Designing an antibody against a biotin/lipoyl attachment protein

The target is a bacterial biotin/lipoyl attachment protein, possibly one domain of it. Its binding site spans strands and loops that mix hydrophobic and charged side chains.

Target sequence: MATTEVTSEVIGSVWKVEKAAGDALAEGDLIMILESMKMEIPVEAPVAGTLSELKVAPEDSVEEDQVLCLIES

Starting antibody Fv: VH: EVKLQESGAELVKPGASVKLSCKASGYTFTDYFMDWVKQRPGQGLEWIGNIDPEDGDTNYNEKFKNKATLTVDTSSSTAYMQLSSLTSDDSAVYYCARTGGGYDRFGSLTLLFWGQGTSVTVSS VL: DIVMTQSQKFMSTSVGDRVSITCKASQNVGMIVSWYQQKPGKSPKPLIYWASNRITGVPDRFTGSRSGTDFTLTISNVQSEDLADYFCEQGKNFRMTFGAGTKLELK

Predicted starting complex, target first:
Amino acid sequence: MATTEVTSEVIGSVWKVEKAAGDALAEGDLIMILESMKMEIPVEAPVAGTLSELKVAPEDSVEEDQVLCLIES
Amino acid sequence: EVKLQESGAELVKPGASVKLSCKASGYTFTDYFMDWVKQRPGQGLEWIGNIDPEDGDTNYNEKFKNKATLTVDTSSSTAYMQLSSLTSDDSAVYYCARTGGGYDRFGSLTLLFWGQGTSVTVSS
Amino acid sequence: DIVMTQSQKFMSTSVGDRVSITCKASQNVGMIVSWYQQKPGKSPKPLIYWASNRITGVPDRFTGSRSGTDFTLTISNVQSEDLADYFCEQGKNFRMTFGAGTKLELK
Repeated sequence: MATTEVTSEVIGSVWKVEKAAGDALAEGDLIMILESMKMEIPVEAPVAGTLSELKVAPEDSVEEDQVLCLIES
Repeated sequence: EVKLQESGAELVKPGASVKLSCKASGYTFTDYFMDWVKQRPGQGLEWIGNIDPEDGDTNYNEKFKNKATLTVDTSSSTAYMQLSSLTSDDSAVYYCARTGGGYDRFGSLTLLFWGQGTSVTVSS
Repeated sequence: DIVMTQSQKFMSTSVGDRVSITCKASQNVGMIVSWYQQKPGKSPKPLIYWASNRITGVPDRFTGSRSGTDFTLTISNVQSEDLADYFCEQGKNFRMTFGAGTKLELK
């Protein structure tokens, strides 16, 4: 069992969250959408697993390297 | 209706400079980046760079940073690209294009609207 | 730079056929891949964004799909107006690169 931290690659805000805690994820699944530099940035699952925790919600500000969610695999 | 109207064809001599224009209409000019793309005859597309019309901030493909200069005039909703020190390799069609990202929330990082292209011919 | 490779420069087809055009990214670009159609003398027209989403007004016979770093544009029931060049493009890190293109021709 491993915990994977999914981090933001950008400074911006959370525009939309597509998954909920407890959801099963395949590698590449869209978890949420961030807004940065007037553009929508998809945040994808880097590994398959279960979305165990969301640490952000829509309209939250995010920083580069901020942990957005956790995946248990 | 979003429209990008590019300036007319250019025939120029090697070593000269040229300034191409792209007049935008049908949307709020400062809300979206403007991108520029090069296409040589019978070849693919090369991204040159983009500019944020709101503050003039630019991003360049490293290949073009000493070739192209991107500017805007927000009062006329017009983007410009100056190409310097022209050579035959600069002979191409140049497009301006606008992304679909930002305030309309789809087509992020996709060039949704394109100008008709400006042909530049460098003759020696 | 991220290289987008379209391994087939030309593809021959017939009206009514199903054709798949492929594009491989040299590294992980996530889903940030677009497809464009270009007819001779015309500017490119966007078809697909985020690997699989059709741009408004694009016929549903155009579908995009992804497997890892392999991206596919599929045209079902090819029509004569679909004969064109097709380019993939990635936009990761706000830096765009394009595939070299695939020309779809009639047999």

Every structure and binding effect described here is computed, not measured. H: and L: mark the antibody's heavy and light chains, each numbered sequentially, and residues without a prefix belong to the target. Each design is compared with the parent sequence, the best one so far.

At the start, the heavy chain surrounds the target's M37, K38 and M39 and reaches W15 and E40. The light chain mainly covers L30, I33 and the stretch from E40 to E44.

1. What does H:D31S/H:R105Y do, in CDR-H1 and CDR-H3? Result: The pair is predicted to be neutral, and the parent stays. Serine, like aspartate, only grazes K38. Tyrosine keeps the arginine's packing on W15 but loses E40, while H:S108 gains contact with M39. These small shifts may offset each other.

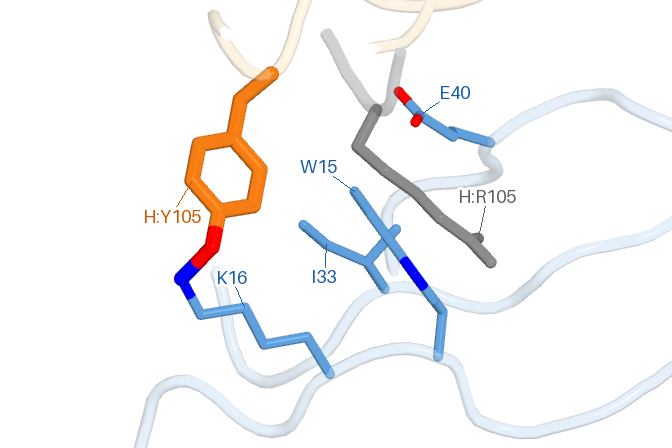
H:R105Y near W15, K16, I33 and E40, with the old binder overlaid on the new pose; in all close-ups, old side chains are gray, new ones orange and target residues blue. In every panel, a dashed line is a polar contact in that particular model; the text goes by what most predictions agree on, which may be fewer bonds.

2. How does H:F33Y/H:D52G, in CDR-H1 and CDR-H2, compare? Result: It ranks far worse and is dropped. In the parent, H:F33 packs against M37 and M39, and H:D52 forms a salt bridge with K38. The variant has no reliable pose. A hydroxyl beside the methionines or the missing carboxylate could be responsible.

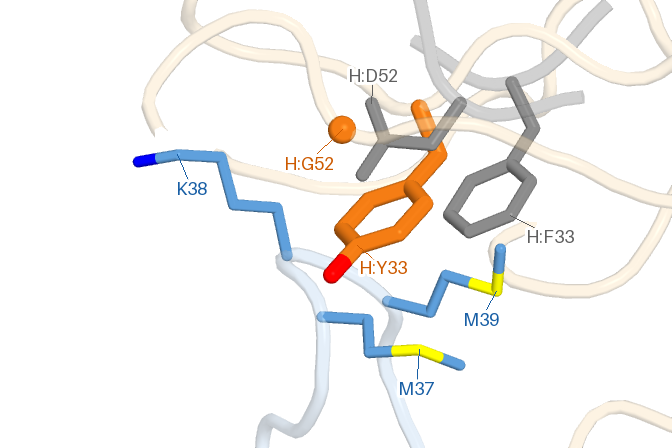
H:F33Y/H:D52G with M37, K38 and M39.

3. Does L:I32L, in CDR-L1, matter? Result: The design is predicted to bind better and becomes the parent. Both isomers pack against P42, so the contacts alone do not explain the gain. Leucine branches farther from the backbone and may fit the proline ring more comfortably.

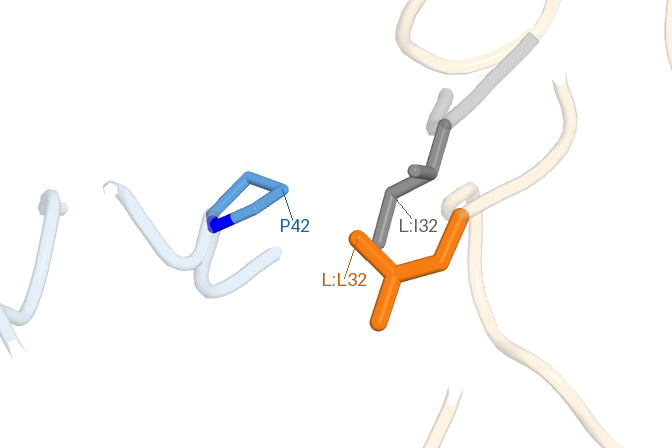
L:I32L beside P42.

4. What follows from H:Y103E/H:R105L/H:L109F, all in CDR-H3? Result: The combination ranks worse and is not kept. H:Y103 donates or accepts a hydrogen bond at E18 and packs on I33 and E40, whereas glutamate finds no stable partner. Leucine at H:105 gives up W15 and only brushes E40, while phenylalanine at H:109 retains M39. H:F33 also loses M37, and L:F94 loses S36 and I41, suggesting a wider loosening.

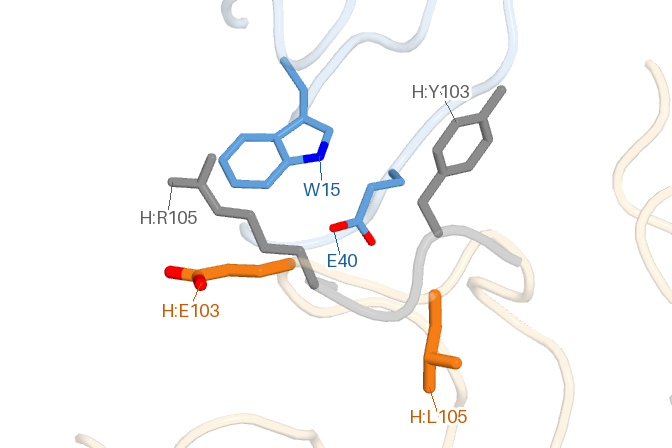
H:R105L/H:Y103E near W15 and E40, with the old binder overlaid on the new pose.

5. What about H:R105D/H:S108G in CDR-H3 with L:L32K in CDR-L1? Result: This design is predicted to bind far worse, so the parent stands. The original residues pack on W15, skim M39 and E40, and pack on P42, respectively. No dependable pose emerges for their replacements. Placing charges against hydrophobic rings may be costly, and glycine may slacken the loop, but these effects cannot be separated.

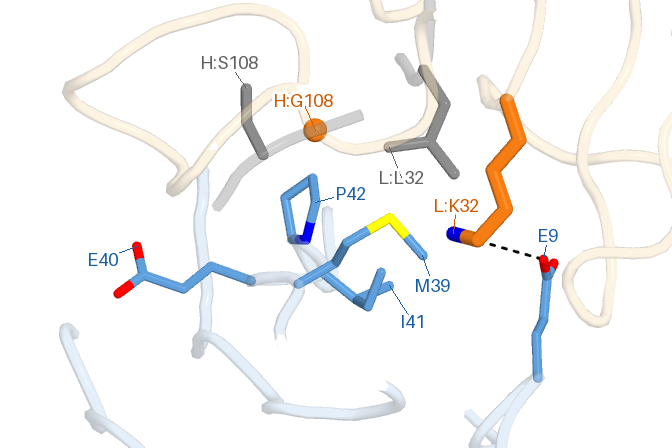
L:L32K/H:S108G with E9, M39, E40, I41 and P42.

6. How does H:Y103H fare in CDR-H3? Result: It ranks about level with the parent and is set aside. Histidine keeps none of the tyrosine's contacts with E18, I33 and E40, though H:S108 picks up M39. The tyrosine's contacts thus appear dispensable.

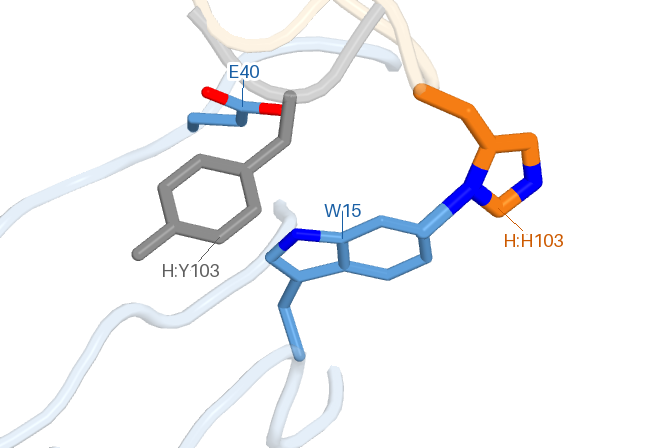
H:Y103H near W15 and E40, with the old binder overlaid on the new pose.

7. And H:Y103E by itself? Result: The change is predicted to be beneficial and is carried forward. Like histidine, glutamate makes no lasting target contact, so the contacts do not explain its advantage. The setback in design 4 therefore probably involves H:R105L, H:L109F or their interplay with this change.

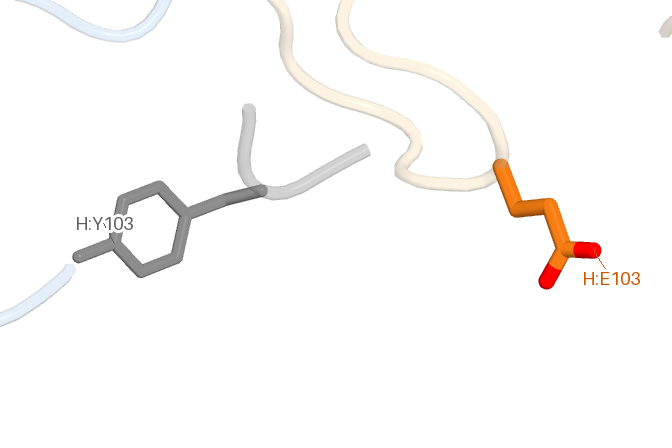
H:Y103E, with the old binder overlaid on the new pose and no target residue close enough to draw.

8. What happens with H:S108P in CDR-H3? Result: The prediction is neutral, leaving the parent in place. Serine lightly touches M39 and E40, and proline grazes only E40. The loop seems to tolerate a more constrained backbone at this marginal position.

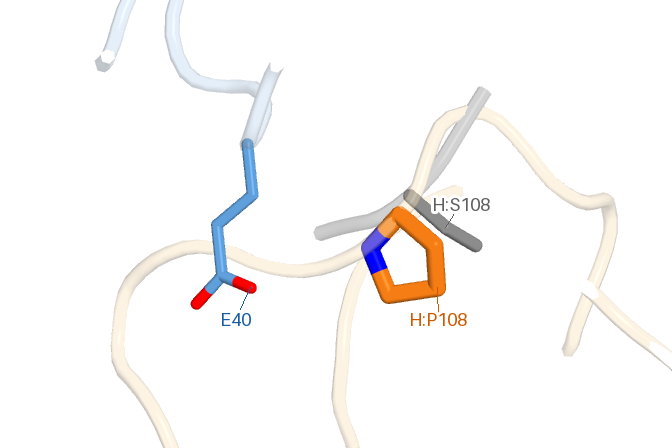
H:S108P beside E40.

9. What is the effect of H:D52Y in CDR-H2? Result: The design ranks far worse and is discarded. Tyrosine still packs on K38 but cannot replace the aspartate's salt bridge. The pose shifts: K38 pairs with H:D55 and H:D57, leaving H:E54 and the backbone of H:T30, and H:F33 loses M37. In this parent, the aspartate appears to help position the target's loop.

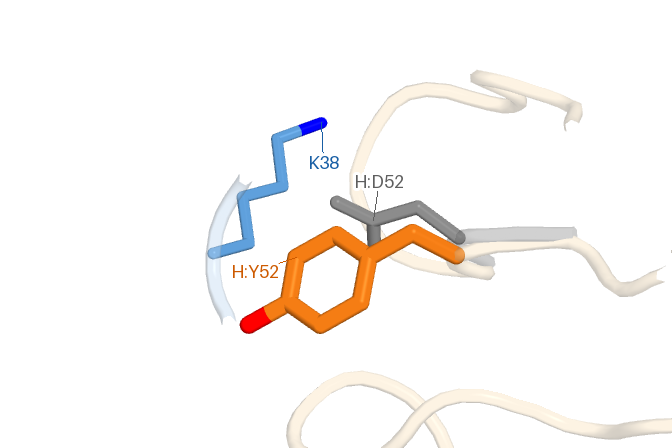
H:D52Y beside K38, with the old binder overlaid on the new pose.

10. Where does H:F106L/H:S108P in CDR-H3, with L:G30E in CDR-L1, lead? Result: It is predicted to bind better, and all three changes enter the parent. Leucine keeps the phenylalanine's packing on E35 and K38 and adds W15 and E40. Proline again just skims E40. L:E30 packs on E44, which glycine hardly reaches, though it brings a like charge near E9, and L:M31 gains L30. Since H:S108P alone is neutral, broader packing from the other changes is a plausible explanation.

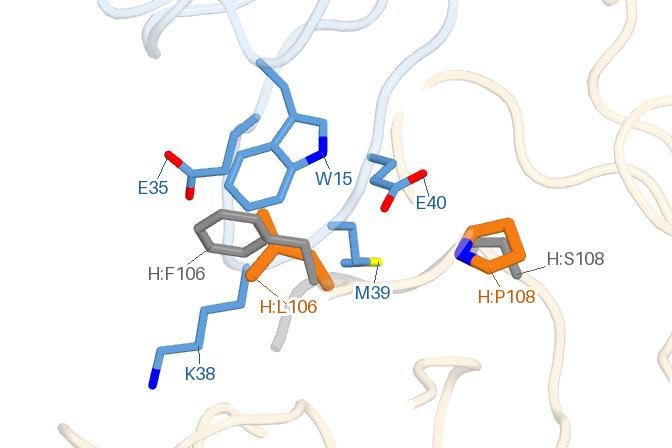
H:F106L/H:S108P with W15, E35, K38, M39 and E40.

11. How does H:D31G/L:W50F, in CDR-H1 and CDR-L2, perform? Result: The pair is predicted to be strongly deleterious and is dropped. H:D31 has only a glancing contact with K38, whereas L:W50 spans I33, E40 and P42. The variant cannot be placed with confidence. Shrinking that broad ring is the likelier cause, although glycine could also disturb its loop.

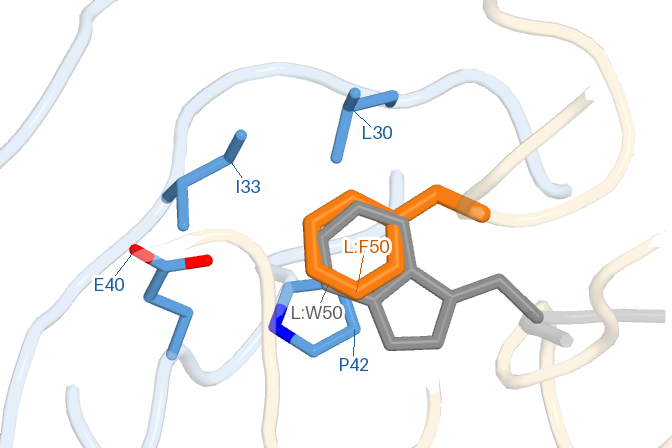
L:W50F with L30, I33, E40 and P42.

12. What comes of H:D52Y/H:T99W, in CDR-H2 and CDR-H3? Result: This design ranks better and becomes the parent. H:52 trades its salt bridge with K38 for packing on M37, and tryptophan replaces threonine against M39. K38 leaves H:T30 and H:E54, now packing on H:D31 and H:Y32 and forming a salt bridge with H:D31, while L:F94 loses M37. The contrast with design 9 suggests that tyrosine depends on its surroundings. The tryptophan may support the new arrangement, though the changes from design 10 are also present.

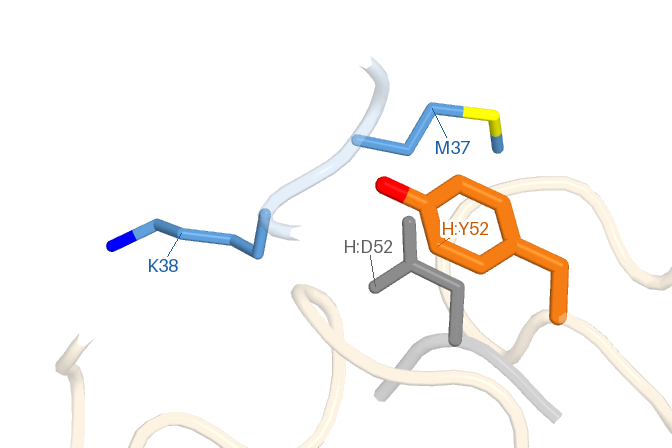
H:D52Y with M37 and K38.

13. Does H:D31Q, in CDR-H1, make a difference? Result: Predicted binding is essentially unchanged, and aspartate stays. Glutamine preserves the packing on K38 and substitutes a hydrogen bond for the salt bridge. A neutral polar partner seems sufficient here.

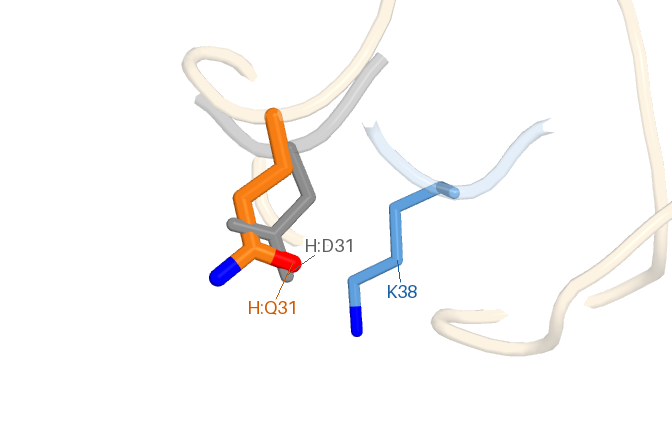
H:D31Q beside K38.

14. What does H:Y32D/H:L109I do, in CDR-H1 and CDR-H3? Result: It ranks far worse and is not kept. Tyrosine packs on K38, but aspartate only brushes it and M37, and the backbone hydrogen bond between H:D104 and K38 disappears. Isoleucine packs on M39 and I41, more than the leucine does, and L:F94 regains M37, but L:E30 nears the like charge of E44. The lysine's long hydrocarbon stem may need the ring more than its tip needs another acid.

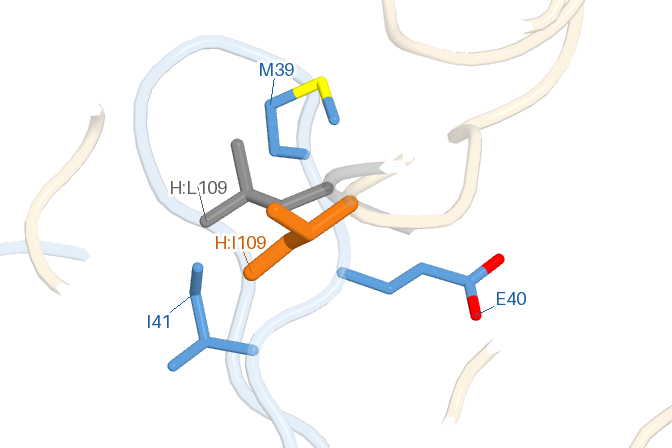
H:L109I with M39, E40 and I41.

15. How about H:Y52A in CDR-H2 with H:L106R/H:G107F in CDR-H3? Result: The design is predicted to bind far worse, and the parent remains. Alanine loses M37. Arginine only grazes E40, where leucine packs across W15, E35, K38 and E40. Phenylalanine loses the glycine's backbone hydrogen bonds to K38 and E40, perhaps because a side chain prevents close approach. K38 also loses H:Y32 and H:D104. With so much lost together, no single change can be blamed.

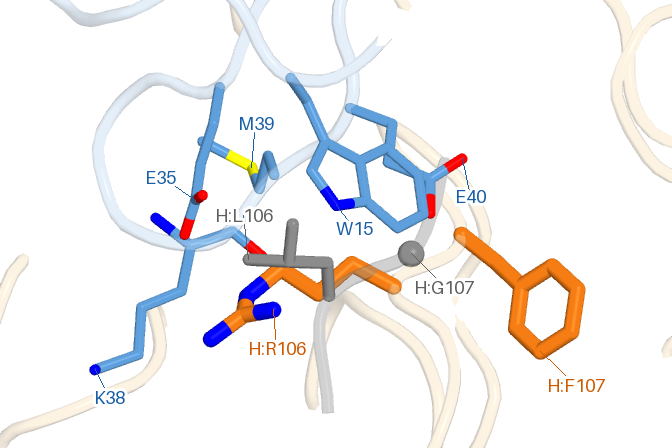
H:L106R/H:G107F with W15, E35, K38, M39 and E40.

16. What follows from H:L109M/L:M31H/L:N93F, in CDR-H3, CDR-L1 and CDR-L3? Result: The combination ranks far worse and is dropped. H:M109 and L:F93 turn faint contacts into packing on M39 and E9, respectively, and L:F94 regains M37. Histidine packs on and hydrogen-bonds to E44 but lacks the methionine's reach across L30 and P42. L:E30 stops packing on E44 while their charges sit close. Losing the hydrophobic cover may outweigh the gains.

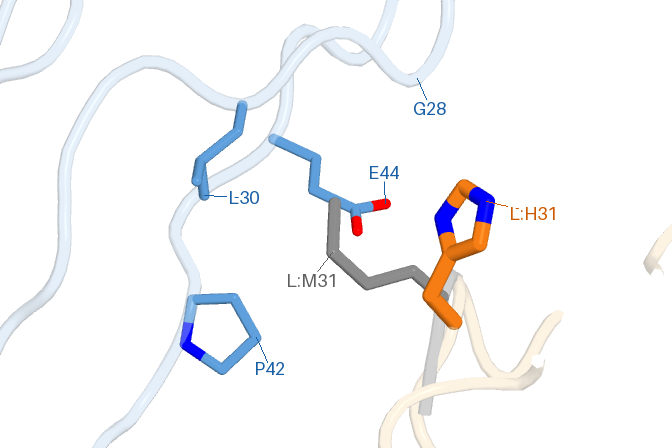
L:M31H with G28, L30, P42 and E44.

17. What is the effect of H:W99D in CDR-H3? Result: It is predicted to be strongly deleterious, so tryptophan stays. Aspartate abandons M39 and makes no stable target contact. H:D31 and H:Y32 both lose K38, and L:E30 approaches the like charge of E44. This lone change suggests that the tryptophan both covers M39 and supports the neighboring grip on K38.

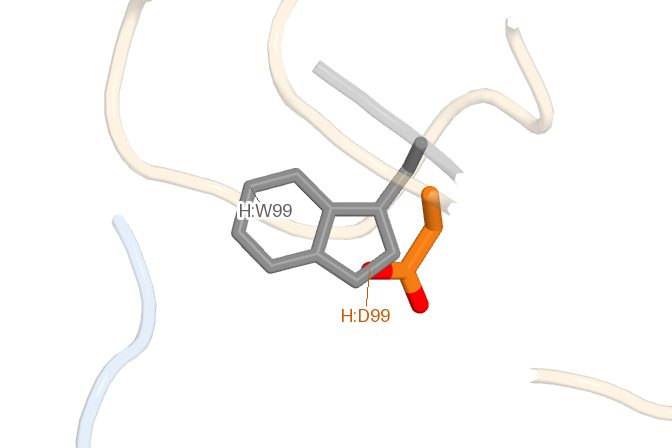
H:W99D, with the old binder overlaid on the new pose and no target residue close enough to draw.

The best overall is design 12, which ranks far better than the start and has a confidently predicted interface. It carries H:D52Y/H:T99W/H:Y103E/H:F106L/H:S108P and L:G30E/L:I32L.

Final sequence: VH: EVKLQESGAELVKPGASVKLSCKASGYTFTDYFMDWVKQRPGQGLEWIGNIYPEDGDTNYNEKFKNKATLTVDTSSSTAYMQLSSLTSDDSAVYYCARWGGGEDRLGPLTLLFWGQGTSVTVSS VL: DIVMTQSQKFMSTSVGDRVSITCKASQNVEMLVSWYQQKPGKSPKPLIYWASNRITGVPDRFTGSRSGTDFTLTISNVQSEDLADYFCEQGKNFRMTFGAGTKLELK

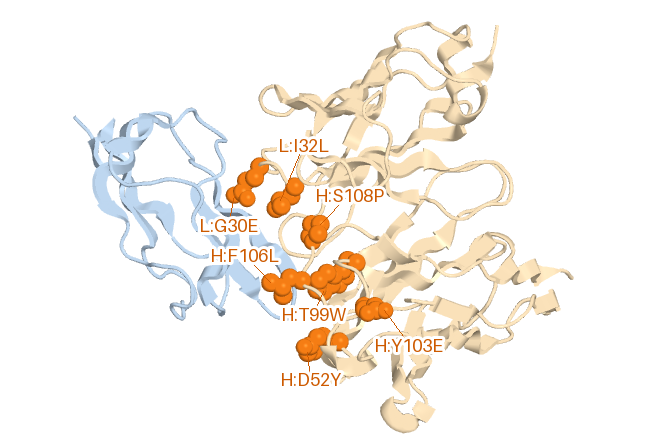
The final complex, with the target pale blue, the binder pale orange and side chains that differ from the start shown as orange spheres.

For this target, the predictions favor enclosing the M37–M39 stretch with aromatic side chains: H:F33 and H:Y52 on M37, H:Y32 on K38, and H:W99 and L:F94 on M39. K38 also takes a polar partner at H:31, either aspartate or glutamine. Backbone hydrogen bonds from H:D104 to K38 and from H:G107 to K38 and E40 complete the grip, with leucine at H:106 reaching across to W15.

On the light chain, the predictions favor broad hydrophobic cover around P42, I33 and L30 from L:M31, L:L32 and L:W50, with L:R66 pairing with E44. H:108 accepts serine or proline, and H:103 ranks best as glutamate despite having no steady contact.

The predictions disfavor aspartate at H:99 and tyrosine at H:52 without a supporting context. More tentatively, since the evidence comes from combined changes, they argue against shrinking L:W50, adding bulk at H:107, or putting charged or polar residues in place of H:Y32, H:L106, L:M31 and L:L32.